A Helical Minibinder Against a Sunflower Retrotransposon Protein

A cysteine, flanked by isoleucines and bordered by charged side chains, sits in the largely helical site studied here. The target is a sequence from the retrovirus-related Pol polyprotein of transposon TNT 1-94 in Helianthus annuus, and the binder is a 67-residue miniprotein that meets it with two helices. Every structure and every effect on binding described here comes from computation, not experiment.

Target sequence: MNMENETGTLQKPPKLMGIEEYYGWKDRFENWVRANHLRSWECIEKKYVRPRTDLGVTKAISKLNDKERDMYKAEKMMISLLQQAVKEDIFILLQDDNTARSIWDALKVKFEGSEKMIKSKKTLLKKEFDLFSSLAGETSKKLIERYCHLIRSMSLLGIEKTQDEWVDKLADALP

Starting binder: SEELLEILALILEVFGKEAAEALEEAGDDDDDDDDDDDDAADDAADLANIAVQIIFRLAERFARRAR

A model of the two together, with the target as the first chain:
Amino acid sequence: MNMENETGTLQKPPKLMGIEEYYGWKDRFENWVRANHLRSWECIEKKYVRPRTDLGVTKAISKLNDKERDMYKAEKMMISLLQQAVKEDIFILLQDDNTARSIWDALKVKFEGSEKMIKSKKTLLKKEFDLFSSLAGETSKKLIERYCHLIRSMSLLGIEKTQDEWVDKLADALP
Amino acid sequence: SEELLEILALILEVFGKEAAEALEEAGDDDDDDDDDDDDAADDAADLANIAVQIIFRLAERFARRAR
Repeated sequence: MNMENETGTLQKPPKLMGIEEYYGWKDRFENWVRANHLRSWECIEKKYVRPRTDLGVTKAISKLNDKERDMYKAEKMMISLLQQAVKEDIFILLQDDNTARSIWDALKVKFEGSEKMIKSKKTLLKKEFDLFSSLAGETSKKLIERYCHLIRSMSLLGIEKTQDEWVDKLADALP
Repeated sequence: SEELLEILALILEVFGKEAAEALEEAGDDDDDDDDDDDDAADDAADLANIAVQIIFRLAERFARRAR
């Protein structure tokens, strides 16, 4: 994995490289933005609202005073930083109401839910492996078939076992 | 040792069938997705490697028992 993608550079924020990296990335991204674009991070902490005229109409950008313009720029910078940190095909799916805060919240829902499901499935497969044994009346062929399917499922989720662990489990389960 | 040979043959048969099924799944995907084909080939290679290691270690354990 490229170190610059994980930690960012002075000009580029840390990139989210995959679902497994989410929580580490979330901490690094927040710290990086706070250190380099603190005003933009304020748009995550408090949802940005476009200034309005006395009549309740959204102010034209040309009518913003200096302070309002600075916050507008900070909001656009925050959205740009999120876009740089996330793959384009994923980022497009996150733009619901086009504020930095809503994009950040959508990102959390997408990745925190998926991370929990993967962790839960890993836990179940590890328990199935620990308890793996022959079933009553089961042929050796069926036992080996069940074991092969279990190994394939564990491998697909990146669960690592030593070669001794793989061999010993099957050898101990065989009659 | 006849029981061992039967078990080794079953391991080869089962893991071979699973590896072949993994490759067939890649073939059912359209040609335009090379990443899916690479993932299916990697899965088949992983199954083959595990099978080889199991066979080697079971044969080694049996040889030590026969001493």

Residues numbered 140 and above belong to the target, and all lower numbers refer to the binder. Each variant is made from and compared with the incumbent, the best design so far, which at first is the starting binder.

Would I11V make the binder better? I11, in the binder's first helix, rests against the target's I144. Probably not; predicted binding looks unchanged, and the incumbent stays. Valine still reaches I144, so the extra carbon of isoleucine seems to add little.

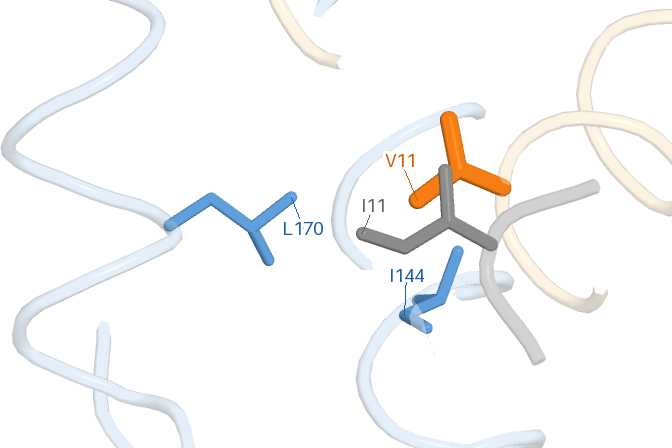
Binder swap I11V near the target's I144 and L170, with the old side chain in gray, the new one in orange and target residues in blue. Dashes in these pictures mark polar contacts in a single prediction; the text goes by what most predictions agree on, which may be fewer bonds.

Does the Q53A variant show enhanced affinity over the incumbent? Q53, in the second helix, lies against the target's Q163. No, predicted affinity is comparable, and the swap is not kept. Alanine retains the Q163 contact, while the binder's I50 gains one with W166. The glutamine's amide appears dispensable.

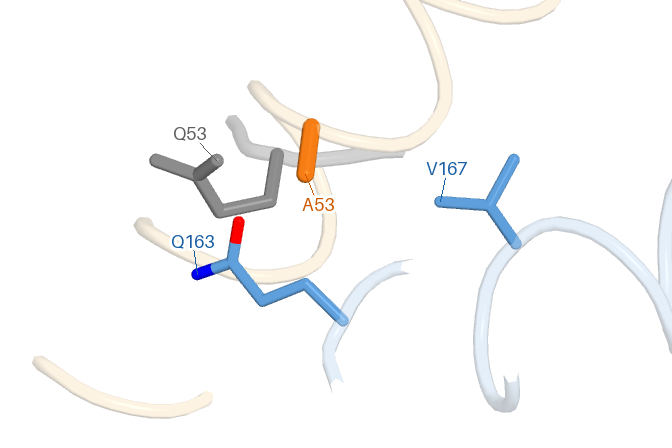
Q53A beside the target's Q163 and V167.

True or false: with V14I, the binder no longer binds as well as the incumbent. V14, in the first helix, contacts the target's I144, E145 and C148. False; it is predicted to bind about as well, and valine stays. The variant cannot be placed on the target with confidence, however, so whether the larger side chain fits remains uncertain.

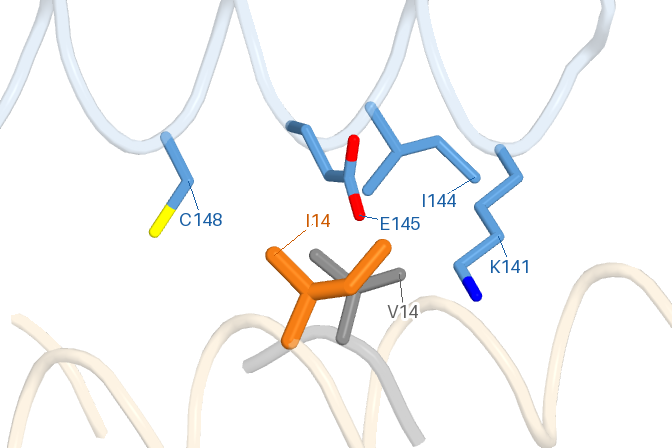
V14I among the target's K141, I144, E145 and C148.

True or false: D46S makes the binder weaker. D46, in the second helix, has no consistent contact with the target. False; predicted binding barely shifts, and the incumbent remains. This variant's position on the target is also uncertain, so it says little about the effect of removing the charge.

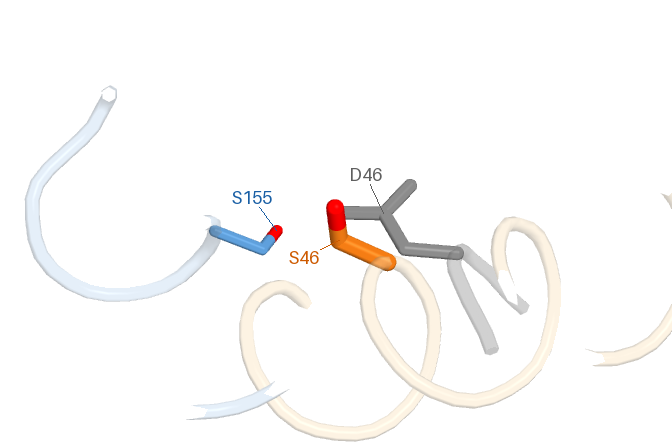
D46S near the target's S155, with the variant laid onto the earlier design's pose.

How does D43I rate as a modification? D43, in the second helix, only grazes the target's L156. Beneficial, most likely: predicted binding improves, and the variant becomes the incumbent. I43 packs against R152, S155 and L156. Elsewhere, the binder's F15 gains contact with I144, E18 with the side chain of R152 through packing, and L47 with I151. A greasy side chain probably covers leucine and the carbon stem of arginine better than a short, charged aspartate, which prefers water.

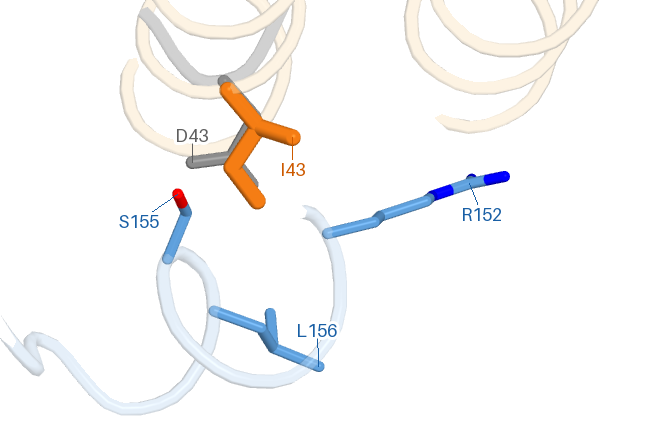
D43I with the target's R152, S155 and L156, the old binder laid onto the new pose.

Suppose you need a binder at least as good as the incumbent. Does I54A clear that bar? I54, in the second helix, presses on the target's V167 and L170. Yes, and it is predicted to surpass it, so A54 is carried forward. Alanine only brushes those residues, and the contacts alone do not explain the gain. Isoleucine may crowd the site, or alanine's strong preference for helices may steady the binder.

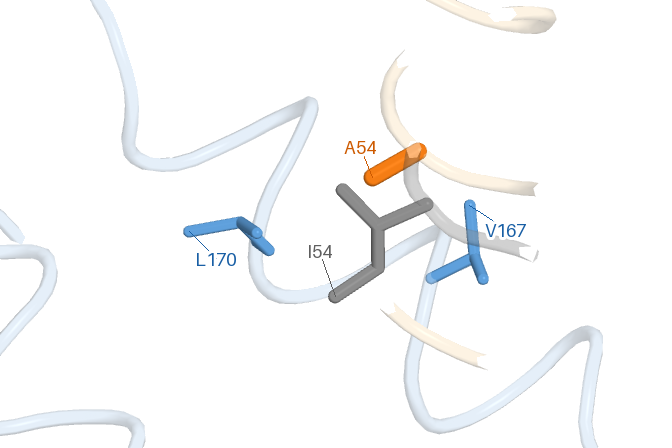
I54A facing the target's V167 and L170.

Would I7Q together with Q53P make the binder better? I7, in the first helix, sits on the target's loop residues L174 and P175, while Q53 now only skims Q163 and V167. Probably not; predicted binding is far worse, and both swaps are dropped. Q7 makes only glancing contact with S140, L174 and P175, while P53 packs against Q163 and V167. New hydrogen bonds (E18 to H149, D46 to S155) and a salt bridge (E21 to R152) do not rescue it. Glutamine may weaken a nonpolar contact, and proline, lacking a backbone amide hydrogen, may disrupt the helix, but the two effects cannot be separated.

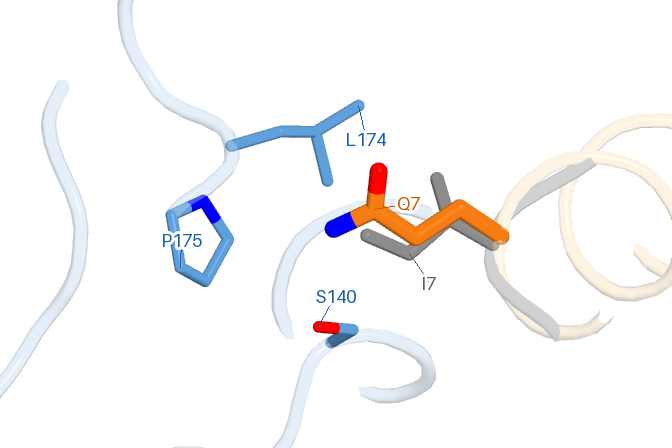
I7Q near the target's S140, L174 and P175.

Does Q53A show enhanced affinity over the present incumbent, which carries I43 and A54? Here Q53 lightly touches the target's Q163 and V167. Yes, predicted affinity is enhanced, and the variant takes over. A53 nestles against Q163, perhaps letting the helix sit closer. The same swap made no clear difference in the starting binder, so its value seems to depend on the surrounding residues.

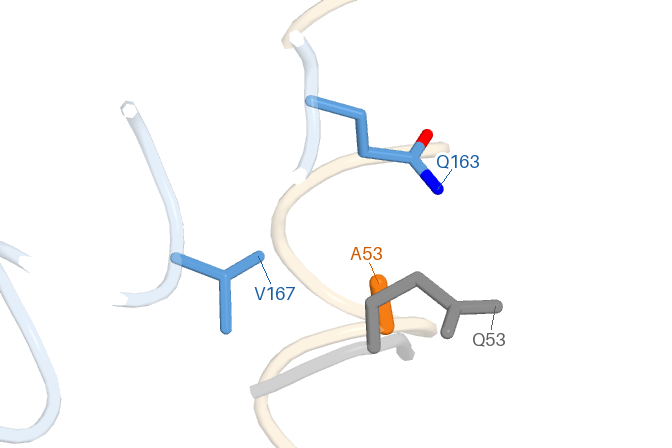
Q53A next to the target's Q163 and V167.

True or false: with F15I, the binder no longer binds as well as the incumbent. F15, in the first helix, fits among the target's I144, C148, I151 and L170. True; it is predicted to bind much less well, and F15 stays. No reliable bound structure emerges. Isoleucine is hydrophobic too, but its shorter, branched shape probably cannot span the patch as the flat ring does.

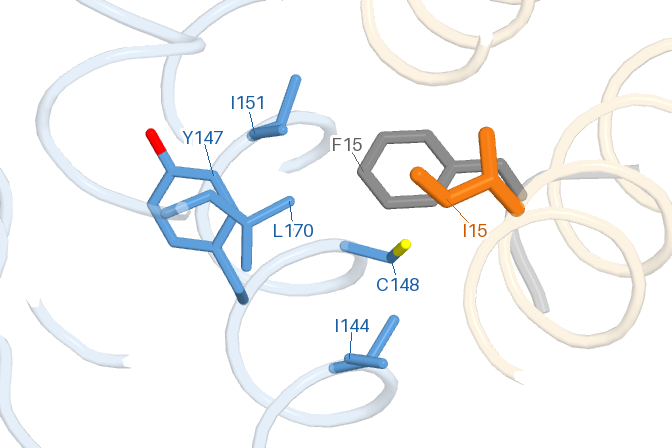
F15I amid the target's I144, Y147, C148, I151 and L170.

True or false: F15M combined with I50L makes the binder weaker. F15 occupies that same patch, and I50, in the second helix, leans on the target's I151 and W166. True; predicted binding becomes much weaker, and neither swap is kept. M15 holds on to C148 alone, and the binder's V14 loses its contact with C148. L50 keeps I151 and W166 and adds V167. The lost contacts cast suspicion on methionine, though neither swap is tested by itself.

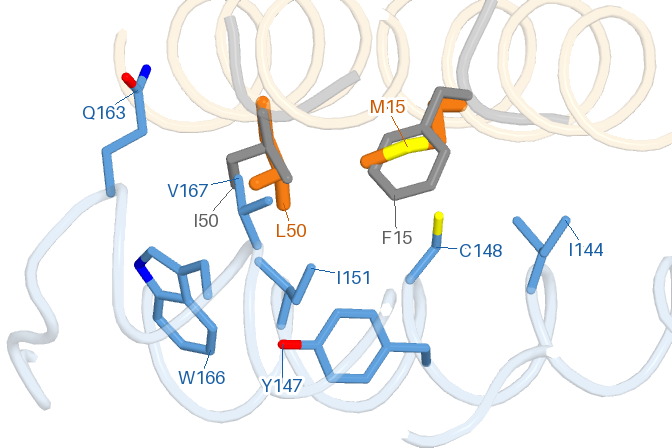
F15M and I50L with the target's I144, Y147, C148, I151, Q163, W166 and V167.

How does E25P rate as a modification? E25, in the first helix, forms a salt bridge with the target's R152. Neutral, most likely: predicted binding is about the same, and the incumbent holds. P25 has no lasting target contact, which suggests that this salt bridge contributes little. Proline may be tolerated because the position lies toward the end of the helix.

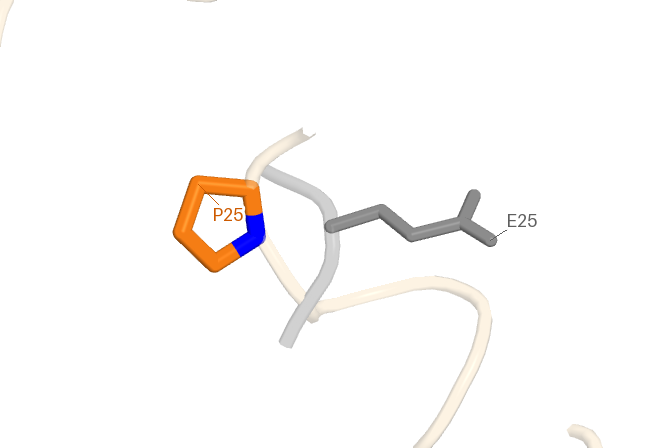
E25P with the old binder laid onto the new pose and no target residue close enough to be drawn.

Does I50H give a binder at least as good as the incumbent? I50 packs against the target's I151 and W166. No, it is predicted to fall far short and is discarded. Histidine touches the same residues, but the first helix's contacts change: L10 and I11 gain I144, while F15 gains Y147 and loses I144 and L170. A polar ring is probably costly to bury here, and it may also unsettle F15.

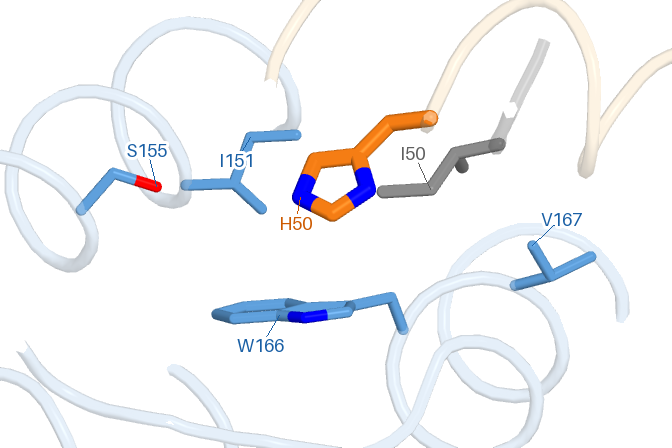
I50H near the target's I151, S155, W166 and V167.

Would F15Y make the binder better? F15 still contacts the target's I144, C148, I151 and L170. Probably not; predicted binding looks far worse, and phenylalanine is retained. The variant has no dependable placement, so the reason is tentative. Tyrosine adds only a hydroxyl, which may find neither room nor a hydrogen-bond partner in this nonpolar patch.

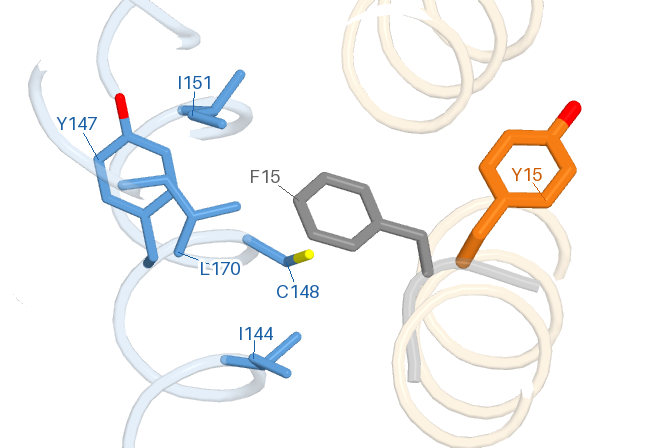
F15Y amid the target's I144, Y147, C148, I151 and L170.

Does the variant with E18S and D39L show enhanced affinity over the incumbent? E18, in the first helix, touches the target's C148, hydrogen-bonds to H149 and forms a salt bridge with R152. D39, in the second helix, has no regular partner on the target. Yes, predicted affinity is enhanced, and both swaps enter the incumbent. S18 keeps only C148, and L39 packs against L156. The binder's E21 now pairs with R152, L47 leans on that arginine, and R61 hydrogen-bonds to the backbone of A171. Leucine plausibly extends the nonpolar cover begun by I43 while E21 makes up for the lost salt bridge, but neither swap can be credited alone.

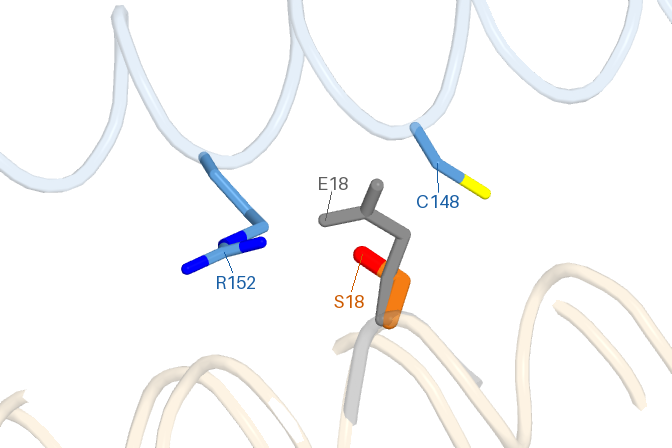
E18S beside the target's C148 and R152, with the old binder laid onto the new pose.

True or false: with I11V, the binder no longer binds as well as this incumbent. I11 now only grazes the target's I144, L170 and L174. False; it is predicted to bind just as well, and I11 stays. V11 brushes I144, and the binder's R61 gains packing against A171. As before, the position seems indifferent to this small trim.

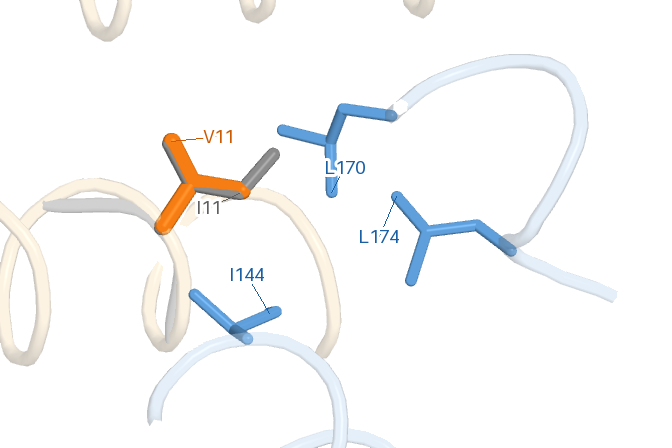
I11V near the target's I144, L170 and L174.

The best design overall carries E18S, D39L, D43I, Q53A and I54A. It is predicted to bind far better than the starting binder, with a confidently modelled interface.

Final binder: SEELLEILALILEVFGKSAAEALEEAGDDDDDDDDDDDLAADIAADLANIAVAAIFRLAERFARRAR

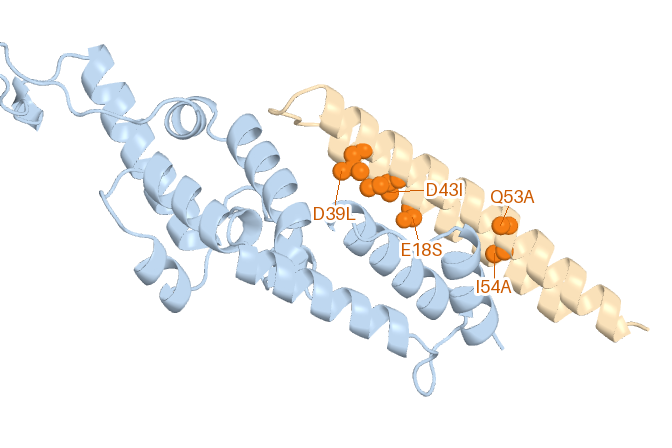
The final complex, with the target in pale blue, the binder in pale orange and the side chains that differ from the start as orange spheres.

Against this target, the predictions favor a nonpolar center. Binder position 15 prefers phenylalanine, spanning the target's I144, C148, I151 and L170, and position 50 is well served by isoleucine against I151 and W166. Hydrophobic side chains extend the interface toward the target's L156, with direct support for isoleucine at 43 and support for leucine at 39 only alongside serine at 18. Facing the target's Q163, V167 and L170, small alanines are favored at 54 and, in the improved binder, at 53.

Around the edges, the modelled binder sets I7 on the target's L174 and P175 and matches charges: E13 with K141, E21 and E25 with R152, and R57 with D164 and D168. Of these charged residues only E25 is swapped, and it appears expendable. The predictions argue against isoleucine or tyrosine at 15, histidine at 50, and the combinations F15M with I50L and I7Q with Q53P.